# Reviewing a nanobody interface on Nonlabens rhodanese

The surface this nanobody covers on rhodanese from Nonlabens combines helices and loops, with a hydrophobic patch, exposed backbone and outlying acidic side chains.

Target sequence: MKKLILFISFLSISASIQAQEINELLHQYNRMSVPYITVQTLKMEYDQYIILDTRKKPEYEVSHLPGAIWVGEDFDAKKLNTLRHVIGDNPIVVYCSVGIRSEDYGEKALQAGFKNIFNLYGSIFSWKDAGYSLVDSNDMATERVHVFSKEWEKYLKTGEKVY

Starting nanobody: QVQLQESGGGLVQPGGSLRLSCAASGFTFSEHIMYWVRQAPEKGLEWVSTILPGGGTTYYKESVKGRFTVSRDNAKNTLYLQMNSLKPEDAAQYYCATVILDSDGYSVSYRGQGTQVTVSS

A model of the two together, with the target as the first chain:
Amino acid sequence: MKKLILFISFLSISASIQAQEINELLHQYNRMSVPYITVQTLKMEYDQYIILDTRKKPEYEVSHLPGAIWVGEDFDAKKLNTLRHVIGDNPIVVYCSVGIRSEDYGEKALQAGFKNIFNLYGSIFSWKDAGYSLVDSNDMATERVHVFSKEWEKYLKTGEKVY
Amino acid sequence: QVQLQESGGGLVQPGGSLRLSCAASGFTFSEHIMYWVRQAPEKGLEWVSTILPGGGTTYYKESVKGRFTVSRDNAKNTLYLQMNSLKPEDAAQYYCATVILDSDGYSVSYRGQGTQVTVSS
């Protein structure tokens, strides 16, 4: 009884610490100017969104959310409008590694008059750590995730970390 | 030069079926995600379906799930949309589309001229 209770407490503490790290990181860097969507909600409603990858191209090429369109870090209204033939009136989810670069992108897109933009909370790191599927540049399932840098790898707990 | 040419539209009664085709050239078809989108008169462009390069992964707008089937033949550079149990609300100009990385290093969407689907009794 006591040993089982202690084991459950350790698992609860570990999960709480991981959630606090992501939350603290986003609070430190983000202004919450773009509404969030959770990875669980996106997983359940996946077909409803156009998904934009706001990372650098090498990060996208290692792995990305299935069907995500690479748009890069730098928002430009003219460049996003070149995707009009696919986006249409559909809601958009933007993501990066943890949700910092994608807030900047989403905020600028909202300011430029684009609508229905959501930021993926914890982005590809939280997506992978929730056990959800990623694909490589050949659309084949992969466990590899580009972790951006050594300083940021600690925010990804699972998968094969790549630079 | 990217070229997409849709065909197979026409007039059909409610509950009927149509099969759309899209002939593609000017890019490596087998390496690109393909989309079906549609536009009814005085309405915005509406996403319908996505198919990944390998053809095994497909996505559908909720209102067409179970009625529409997207497929591709990478050897023939052709995209297909099988539309069954057609409803009046499916009446639209249907376009195939793709997204290609341009020489300036950003993603650009392309679509064809479209093919008209009309559903009426």
């Amino acid at each position: 009884m006591k040993k089982l209770i202690l084991f459950i407490s350790f698992l609860s503490i570990s999960a709480s610490i991981q959630a606090q790290e992501i939350n603290e990181l986003l609070h430190q860097y983000n202004r919450m100017s773009v509404p969030y969507i959770t990875v669980q909600t996106l997983k359940m409603e996946y077909d409803q969104y156009i998904i934009l990858d706001t990372r650098k191209k090498p990060e996208y090429e290692v792995s990305h959310l299935p069907g995500a369109i690479w748009v890069g870090e730098d928002f430009d209204a003219k460049k996003l409008n070149t995707l009009r033939h696919v986006i249409g009136d559909n809601p958009i989810v933007v993501y990066c590694s943890v949700g910092i670069r994608s807030e900047d992108y989403g905020e600028k897109a909202l300011q430029a008059g684009f609508k229905n933009i959501f930021n993926l909370y914890g982005s590809i790191f939280s997506w992978k750590d929730a056990g959800y599927s990623l694909v490589d540049s050949n659309d084949m399932a992969t466990e590899r995730v580009h972790v951006f840098s050594k300083e940021w790898e600690k925010y990804l707990k699972t998968g094969e970390k790549v630079y | 030069q990217v070229q997409l040419q849709e065909s197979g539209g026409g007039l059909v009664q409610p509950g009927g079926s149509l099969r759309l085709s899209c002939a593609a050239s000017g890019f490596t078809f087998s390496e690109h995600i393909m989309y079906w989108v549609r536009q009814a008169p005085e309405k915005g462009l509406e996403w319908v379906s996505t198919i990944l390069p390998g053809g095994g992964t497909t996505y559908y707008k909720e209102s067409v799930k179970g009625r529409f089937t997207v497929s591709r033949d990478n050897a023939k550079n052709t995209l297909y949309l099988q539309m069954n149990s057609l409803k009046p609300e499916d009446a639209a100009q249907y376009y195939c589309a793709t997204v290609i990385l341009d020489s300036d290093g950003y993603s650009v969407s392309y679509r064809g001229q479209g093919t008209q689907v009309t559903v009426s009794s």

All structures and outcomes here reflect a prediction model's view of the interface, not laboratory measurements. Numbering is sequential along each chain and follows no antibody scheme.

At the start, the binder's CDR3 lies across target I69, W70 and the stretch from K79 to V86, while CDR2 reaches target D47 and D139. Every mutation is in the binder, and each variant is built from and compared with the best design so far.

## 1. Y59->I

Y59->I, in CDR2, is predicted to weaken binding. The tyrosine rests against target Y46 and D47, whereas the isoleucine variant has no reliable pose. A branched hydrocarbon may be a poor neighbor for the aspartate. The starting design stays.

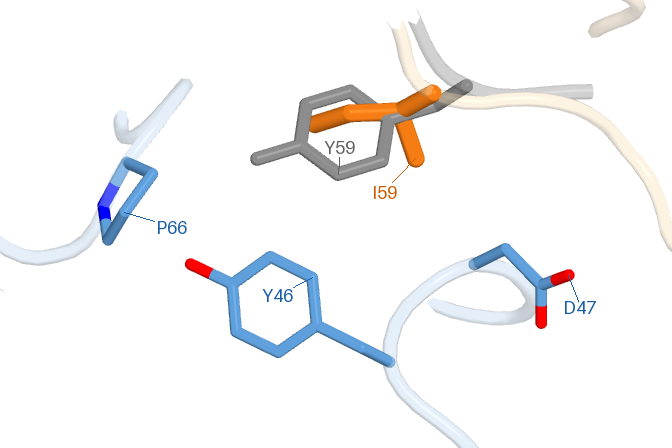
Y59->I near target Y46, D47 and P66, with the old side chain gray, the new one orange and target residues blue. Dashes in these pictures mark polar contacts in a single prediction; the text counts only contacts that most of the models share.

## 2. Y59->F, G105->L and S109->K

Combining Y59->F with the CDR3 mutations G105->L and S109->K is strongly disfavored by the calculation. Binder G105 only grazes target W70, but S109 hydrogen-bonds to the backbone of target T82 and H85 and nestles against L83 and V86. Lysine may not fit there, although the variant cannot be placed confidently and any of the mutations could contribute.

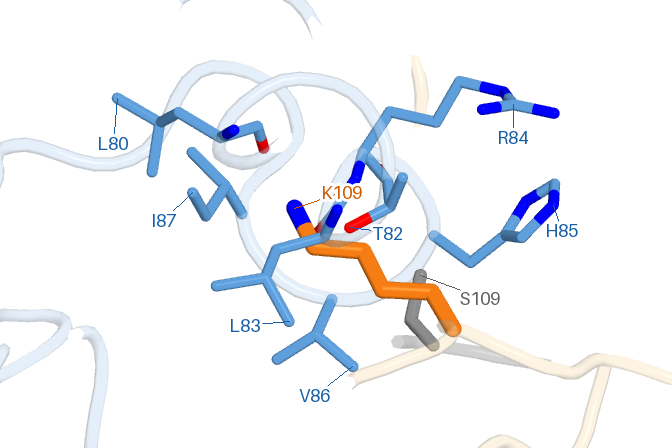
S109->K among target T82, L83, H85 and V86, with the variant laid onto the earlier pose.

## 3. Y59->D

Y59->D is expected to reduce affinity sharply. The tyrosine's packing against target Y46 and D47 gives way to an uncertain pose. Repulsion between the new carboxylate and target D47 is a plausible cause, and the mutation is dropped.

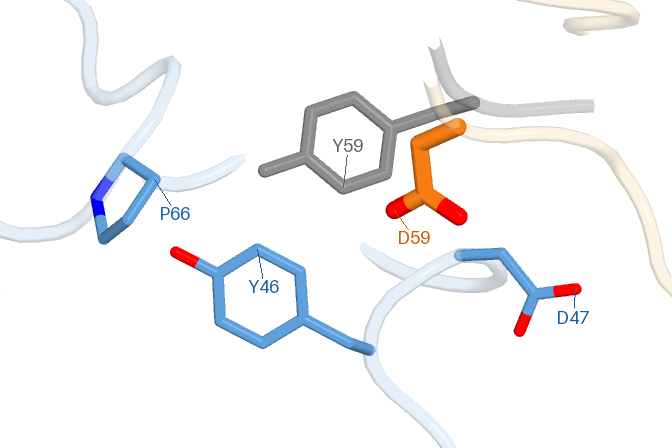
Y59->D beside target Y46, D47 and P66.

## 4. D102->S, G105->D and Y106->F

Together, D102->S, G105->D and Y106->F in CDR3 are predicted to strengthen binding greatly. Where glycine offered little, D105 forms a salt bridge with target K57 and leans on W70. F106 keeps the tyrosine's contact with target K79 and adds T82, while position 102 makes no steady contact before or after. The new charge pair is an appealing explanation, but its effect is not isolated. All three mutations carry forward.

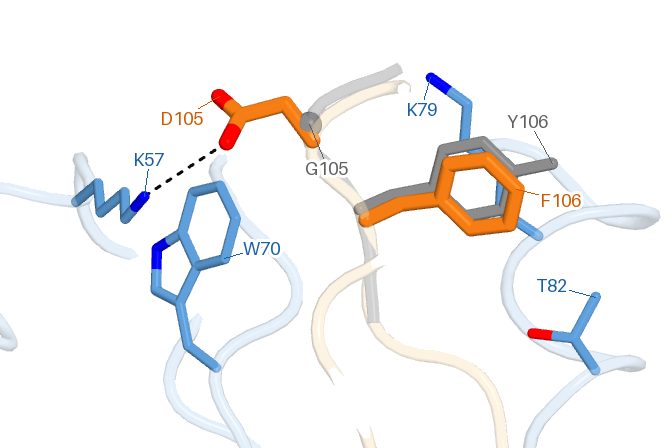
Y106->F and G105->D with target K57, W70, K79 and T82.

## 5. S109->Q and Y110->N

The CDR3 pair S109->Q and Y110->N is heavily disfavored, and no dependable pose emerges. Binder Y110 only brushes target H85, so suspicion falls more on replacing S109. Glutamine is polar, but probably too long to reproduce serine's bonds to the target backbone.

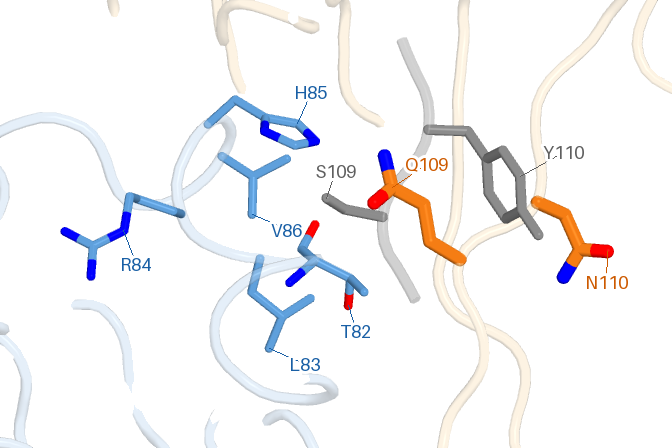
S109->Q and Y110->N along target T82 to V86.

## 6. L52->H and Y59->N

In CDR2, L52->H with Y59->N is expected to enhance affinity. Leucine simply packs against target D139, whereas histidine also hydrogen-bonds to it and reaches P66. N59 gives up target Y46 but keeps touching D47 and gains a hydrogen bond to it. Both acidic residues now have polar partners, which may explain the gain. This becomes the best design so far.

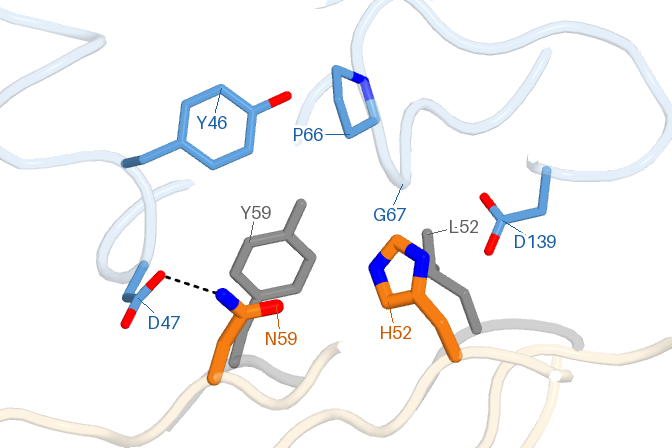
L52->H and Y59->N with target Y46, D47, P66 and D139.

## 7. H52->R and V108->S

With H52->R in CDR2 and V108->S in CDR3, predicted binding weakens. Arginine makes a salt bridge with target D139 but loses histidine's contact with P66. Valine's packing against target T82 dwindles to a light touch on T82 and L83. The charge pair apparently does not repay the lost packing, and neither mutation is kept.

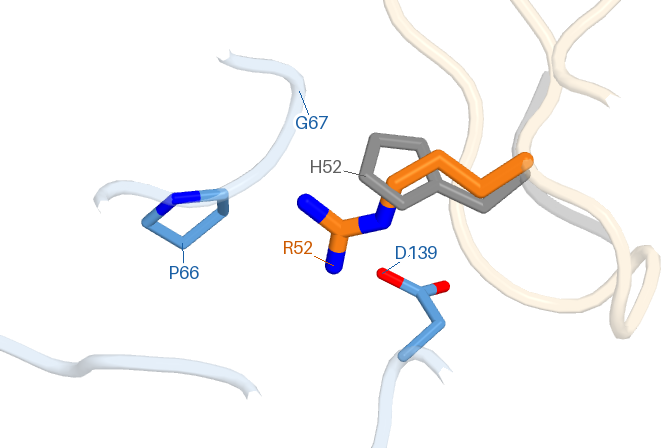
H52->R near target P66, G67 and D139.

## 8. H52->F, V108->S and S109->N

The variant carrying H52->F, V108->S and S109->N is disfavored by the calculation. The binder shifts, and position 52 leaves target P66 and D139 for D47, Q48 and Y49. S108 has no steady contact, and N109 lacks serine's hydrogen bonds. Binder Y35 and W47 find new packing, but framework L45 loses its backbone bond to target D89. Removing several polar anchors at once may let the nanobody slide.

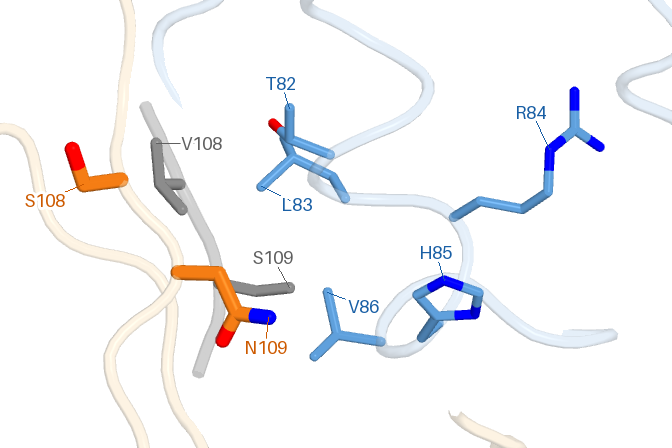
S109->N and V108->S beside target T82 to V86.

## 9. H52->L

The single reversion H52->L is predicted to weaken binding substantially. The pose shifts, with leucine lying against target D47 through I50 instead of P66 and D139. Binder T28 takes up target D139, while binder L45 loses its hold on target H85, G88 and D89. This suggests that histidine helps set the binder's position, at least alongside N59. H52 stays.

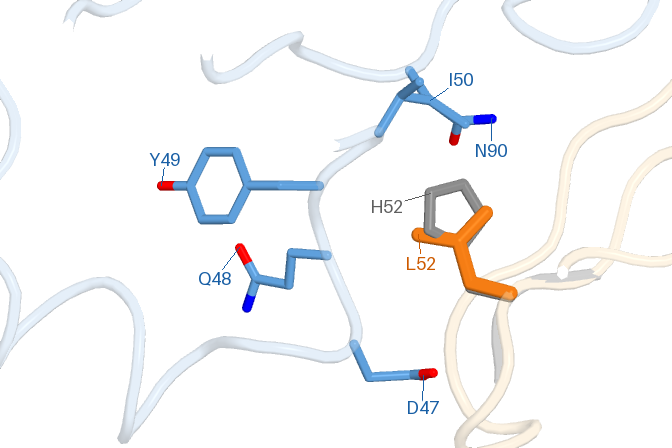
H52->L near target D47, Q48, Y49 and I50, with the old binder laid onto the new pose.

## 10. V99->L

V99->L, in CDR3, brings a large drop in expected affinity. Valine sits in the hydrophobic cluster of target I69, L83 and V86, and the leucine variant finds no convincing placement. Since both side chains are nonpolar, the likely problem is size or shape.

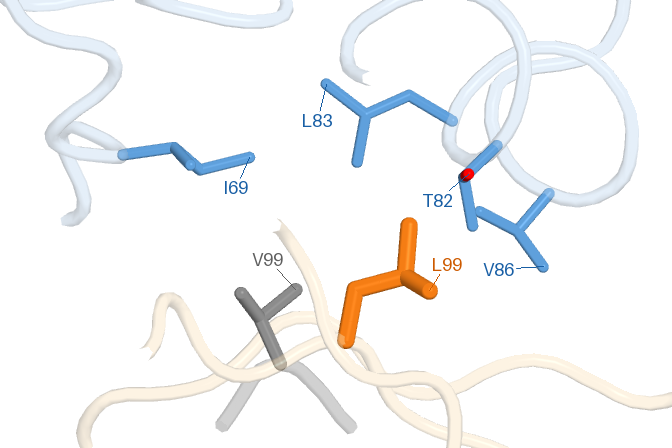
V99->L among target I69, T82, L83 and V86.

## 11. L101->S and S109->Y

Pairing L101->S with S109->Y in CDR3 is strongly disfavored. In the best design so far, L101 lies against target K57 and W70. Serine would offer less packing there, and tyrosine could crowd the target backbone that S109 binds. The variant's pose is too uncertain to confirm either idea.

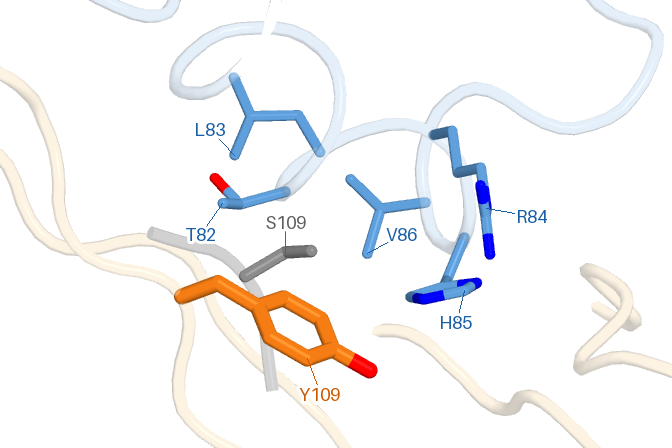
S109->Y against target T82 to V86.

## 12. S107->L, S109->L and Y110->Q

The CDR3 mutations S107->L, S109->L and Y110->Q are expected to reduce affinity greatly. Binder S107 hydrogen-bonds to the backbone of target W70 and, through its own backbone, to T82. The leucines remove the hydroxyls of both serines while adding bulk, which may be why no reliable complex is modelled.

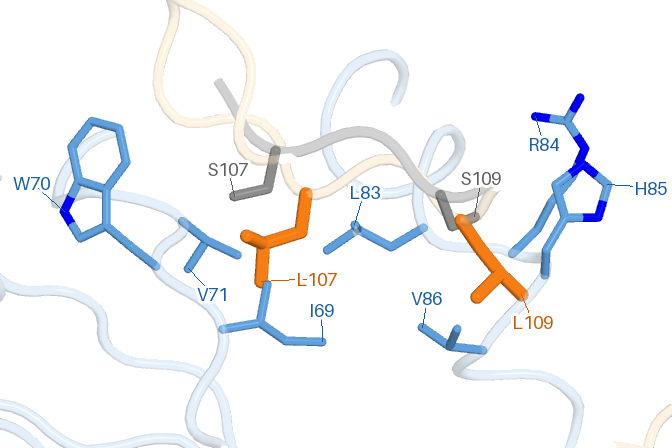
S107->L and S109->L near target W70, L83, H85 and V86, with the variant laid onto the earlier pose.

## 13. L101->F

On its own, L101->F is predicted to weaken binding markedly. The ring keeps contact with target W70 and trades K57 for Y60, while binder D105 loses its packing on target W70. The larger side chain seems to disturb the loop's fit around the tryptophan, and it is not retained.

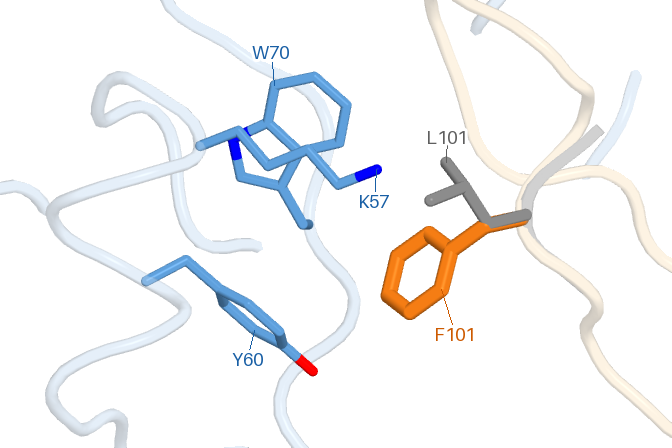
L101->F with target K57, Y60 and W70.

## 14. L101->V

L101->V is favored by the calculation. Valine still packs against target W70 but no longer reaches K57, so the contacts alone do not explain the gain. Taken with the phenylalanine result, it suggests that a compact hydrophobic group fits more comfortably. V101 joins the best design so far.

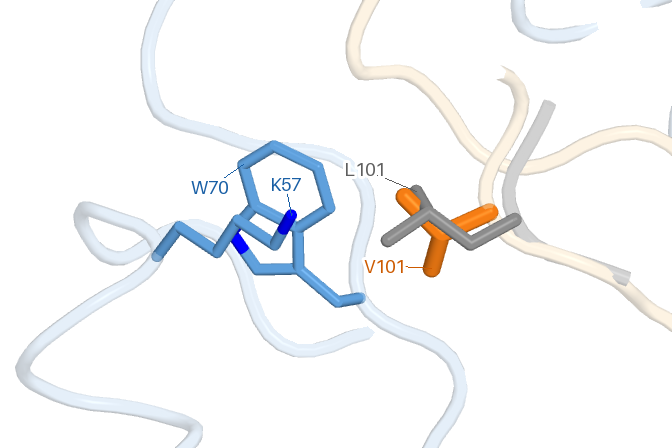
L101->V with target K57 and W70.

## 15. N59->Y, F106->Y and V108->P

Two reversions, N59->Y and F106->Y, combined with V108->P, cut expected affinity steeply. The replaced residues contact target D47, K79 and T82 respectively, and the variant has no trustworthy pose. Proline may distort the backbone between binder S107 and S109, though it is not tested alone.

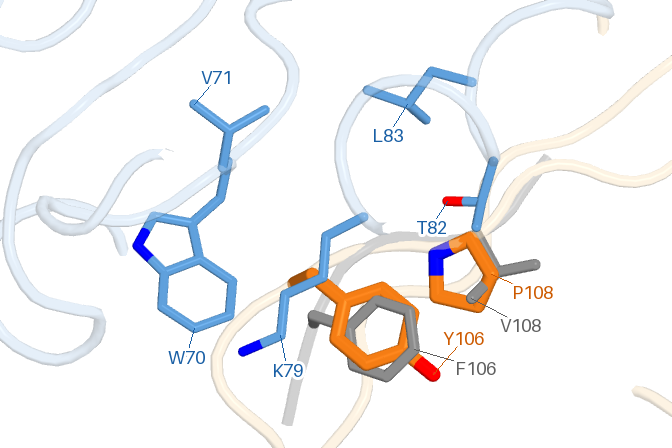
F106->Y and V108->P near target W70, K79, T82 and L83.

## 16. N59->Y, V101->L and F106->Y

Restoring starting residues through N59->Y, V101->L and F106->Y is predicted to weaken binding. Y59 regains target Y46 but lacks asparagine's hydrogen bond to D47. L101 still meets target W70, and Y106 touches target T82 as well as K79. The added packing apparently does not offset the lost bond or the bulkier residue at 101. None of the reversions is kept.

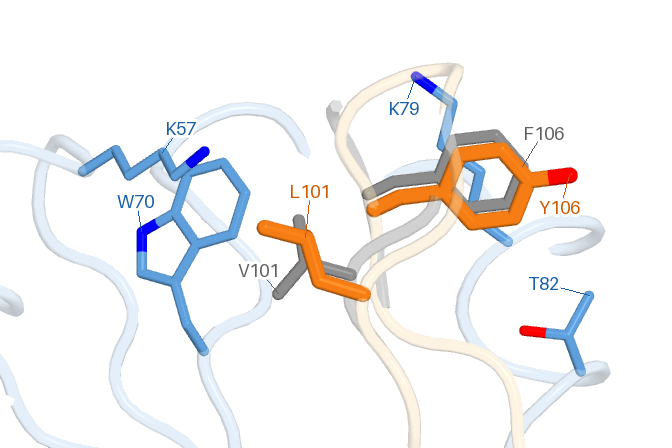
F106->Y and V101->L with target K57, W70, K79 and T82.

## The resulting design

The best design overall is variant 14, carrying L52->H, Y59->N, L101->V, D102->S, G105->D and Y106->F. It is strongly favored over the start, and its interface is predicted with confidence.

Final sequence: QVQLQESGGGLVQPGGSLRLSCAASGFTFSEHIMYWVRQAPEKGLEWVSTIHPGGGTTNYKESVKGRFTVSRDNAKNTLYLQMNSLKPEDAAQYYCATVIVSSDDFSVSYRGQGTQVTVSS

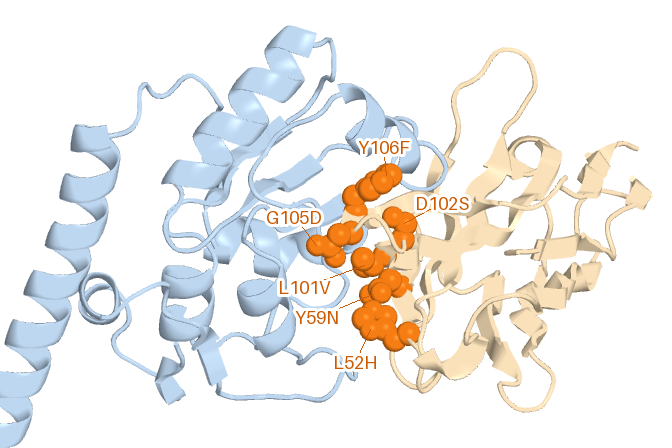
The whole final complex, with the target pale blue, the binder pale orange and side chains that differ from the start as orange spheres.

## What this target wants from a binder

The predictions favor compact residues in CDR3: valine at 99 against target I69, L83 and V86, valine at 101 against W70, and valine at 108 against T82. Serines at 107 and 109 bond to the target backbone. Every variant replacing S109 is disfavored, although each also carries other mutations. An aspartate at 105 facing target K57 and a phenylalanine at 106 on K79 are favored as a group with binder S102.

In CDR2, the predictions favor hydrogen-bonding partners for the target's acids: histidine at 52 for D139 and, alongside it, asparagine at 59 for D47. The evidence is more direct for histidine. The framework also contributes, with binder L45 bonding to the backbone of target D89 and binder K65 pairing with target D47, though neither is varied.

The calculations argue against extra bulk at binder positions 99 and 101, leucine at 52 alongside N59, and isoleucine or aspartate at 59. Less directly, they discourage larger residues at 107 and 109, and serine or proline at 108.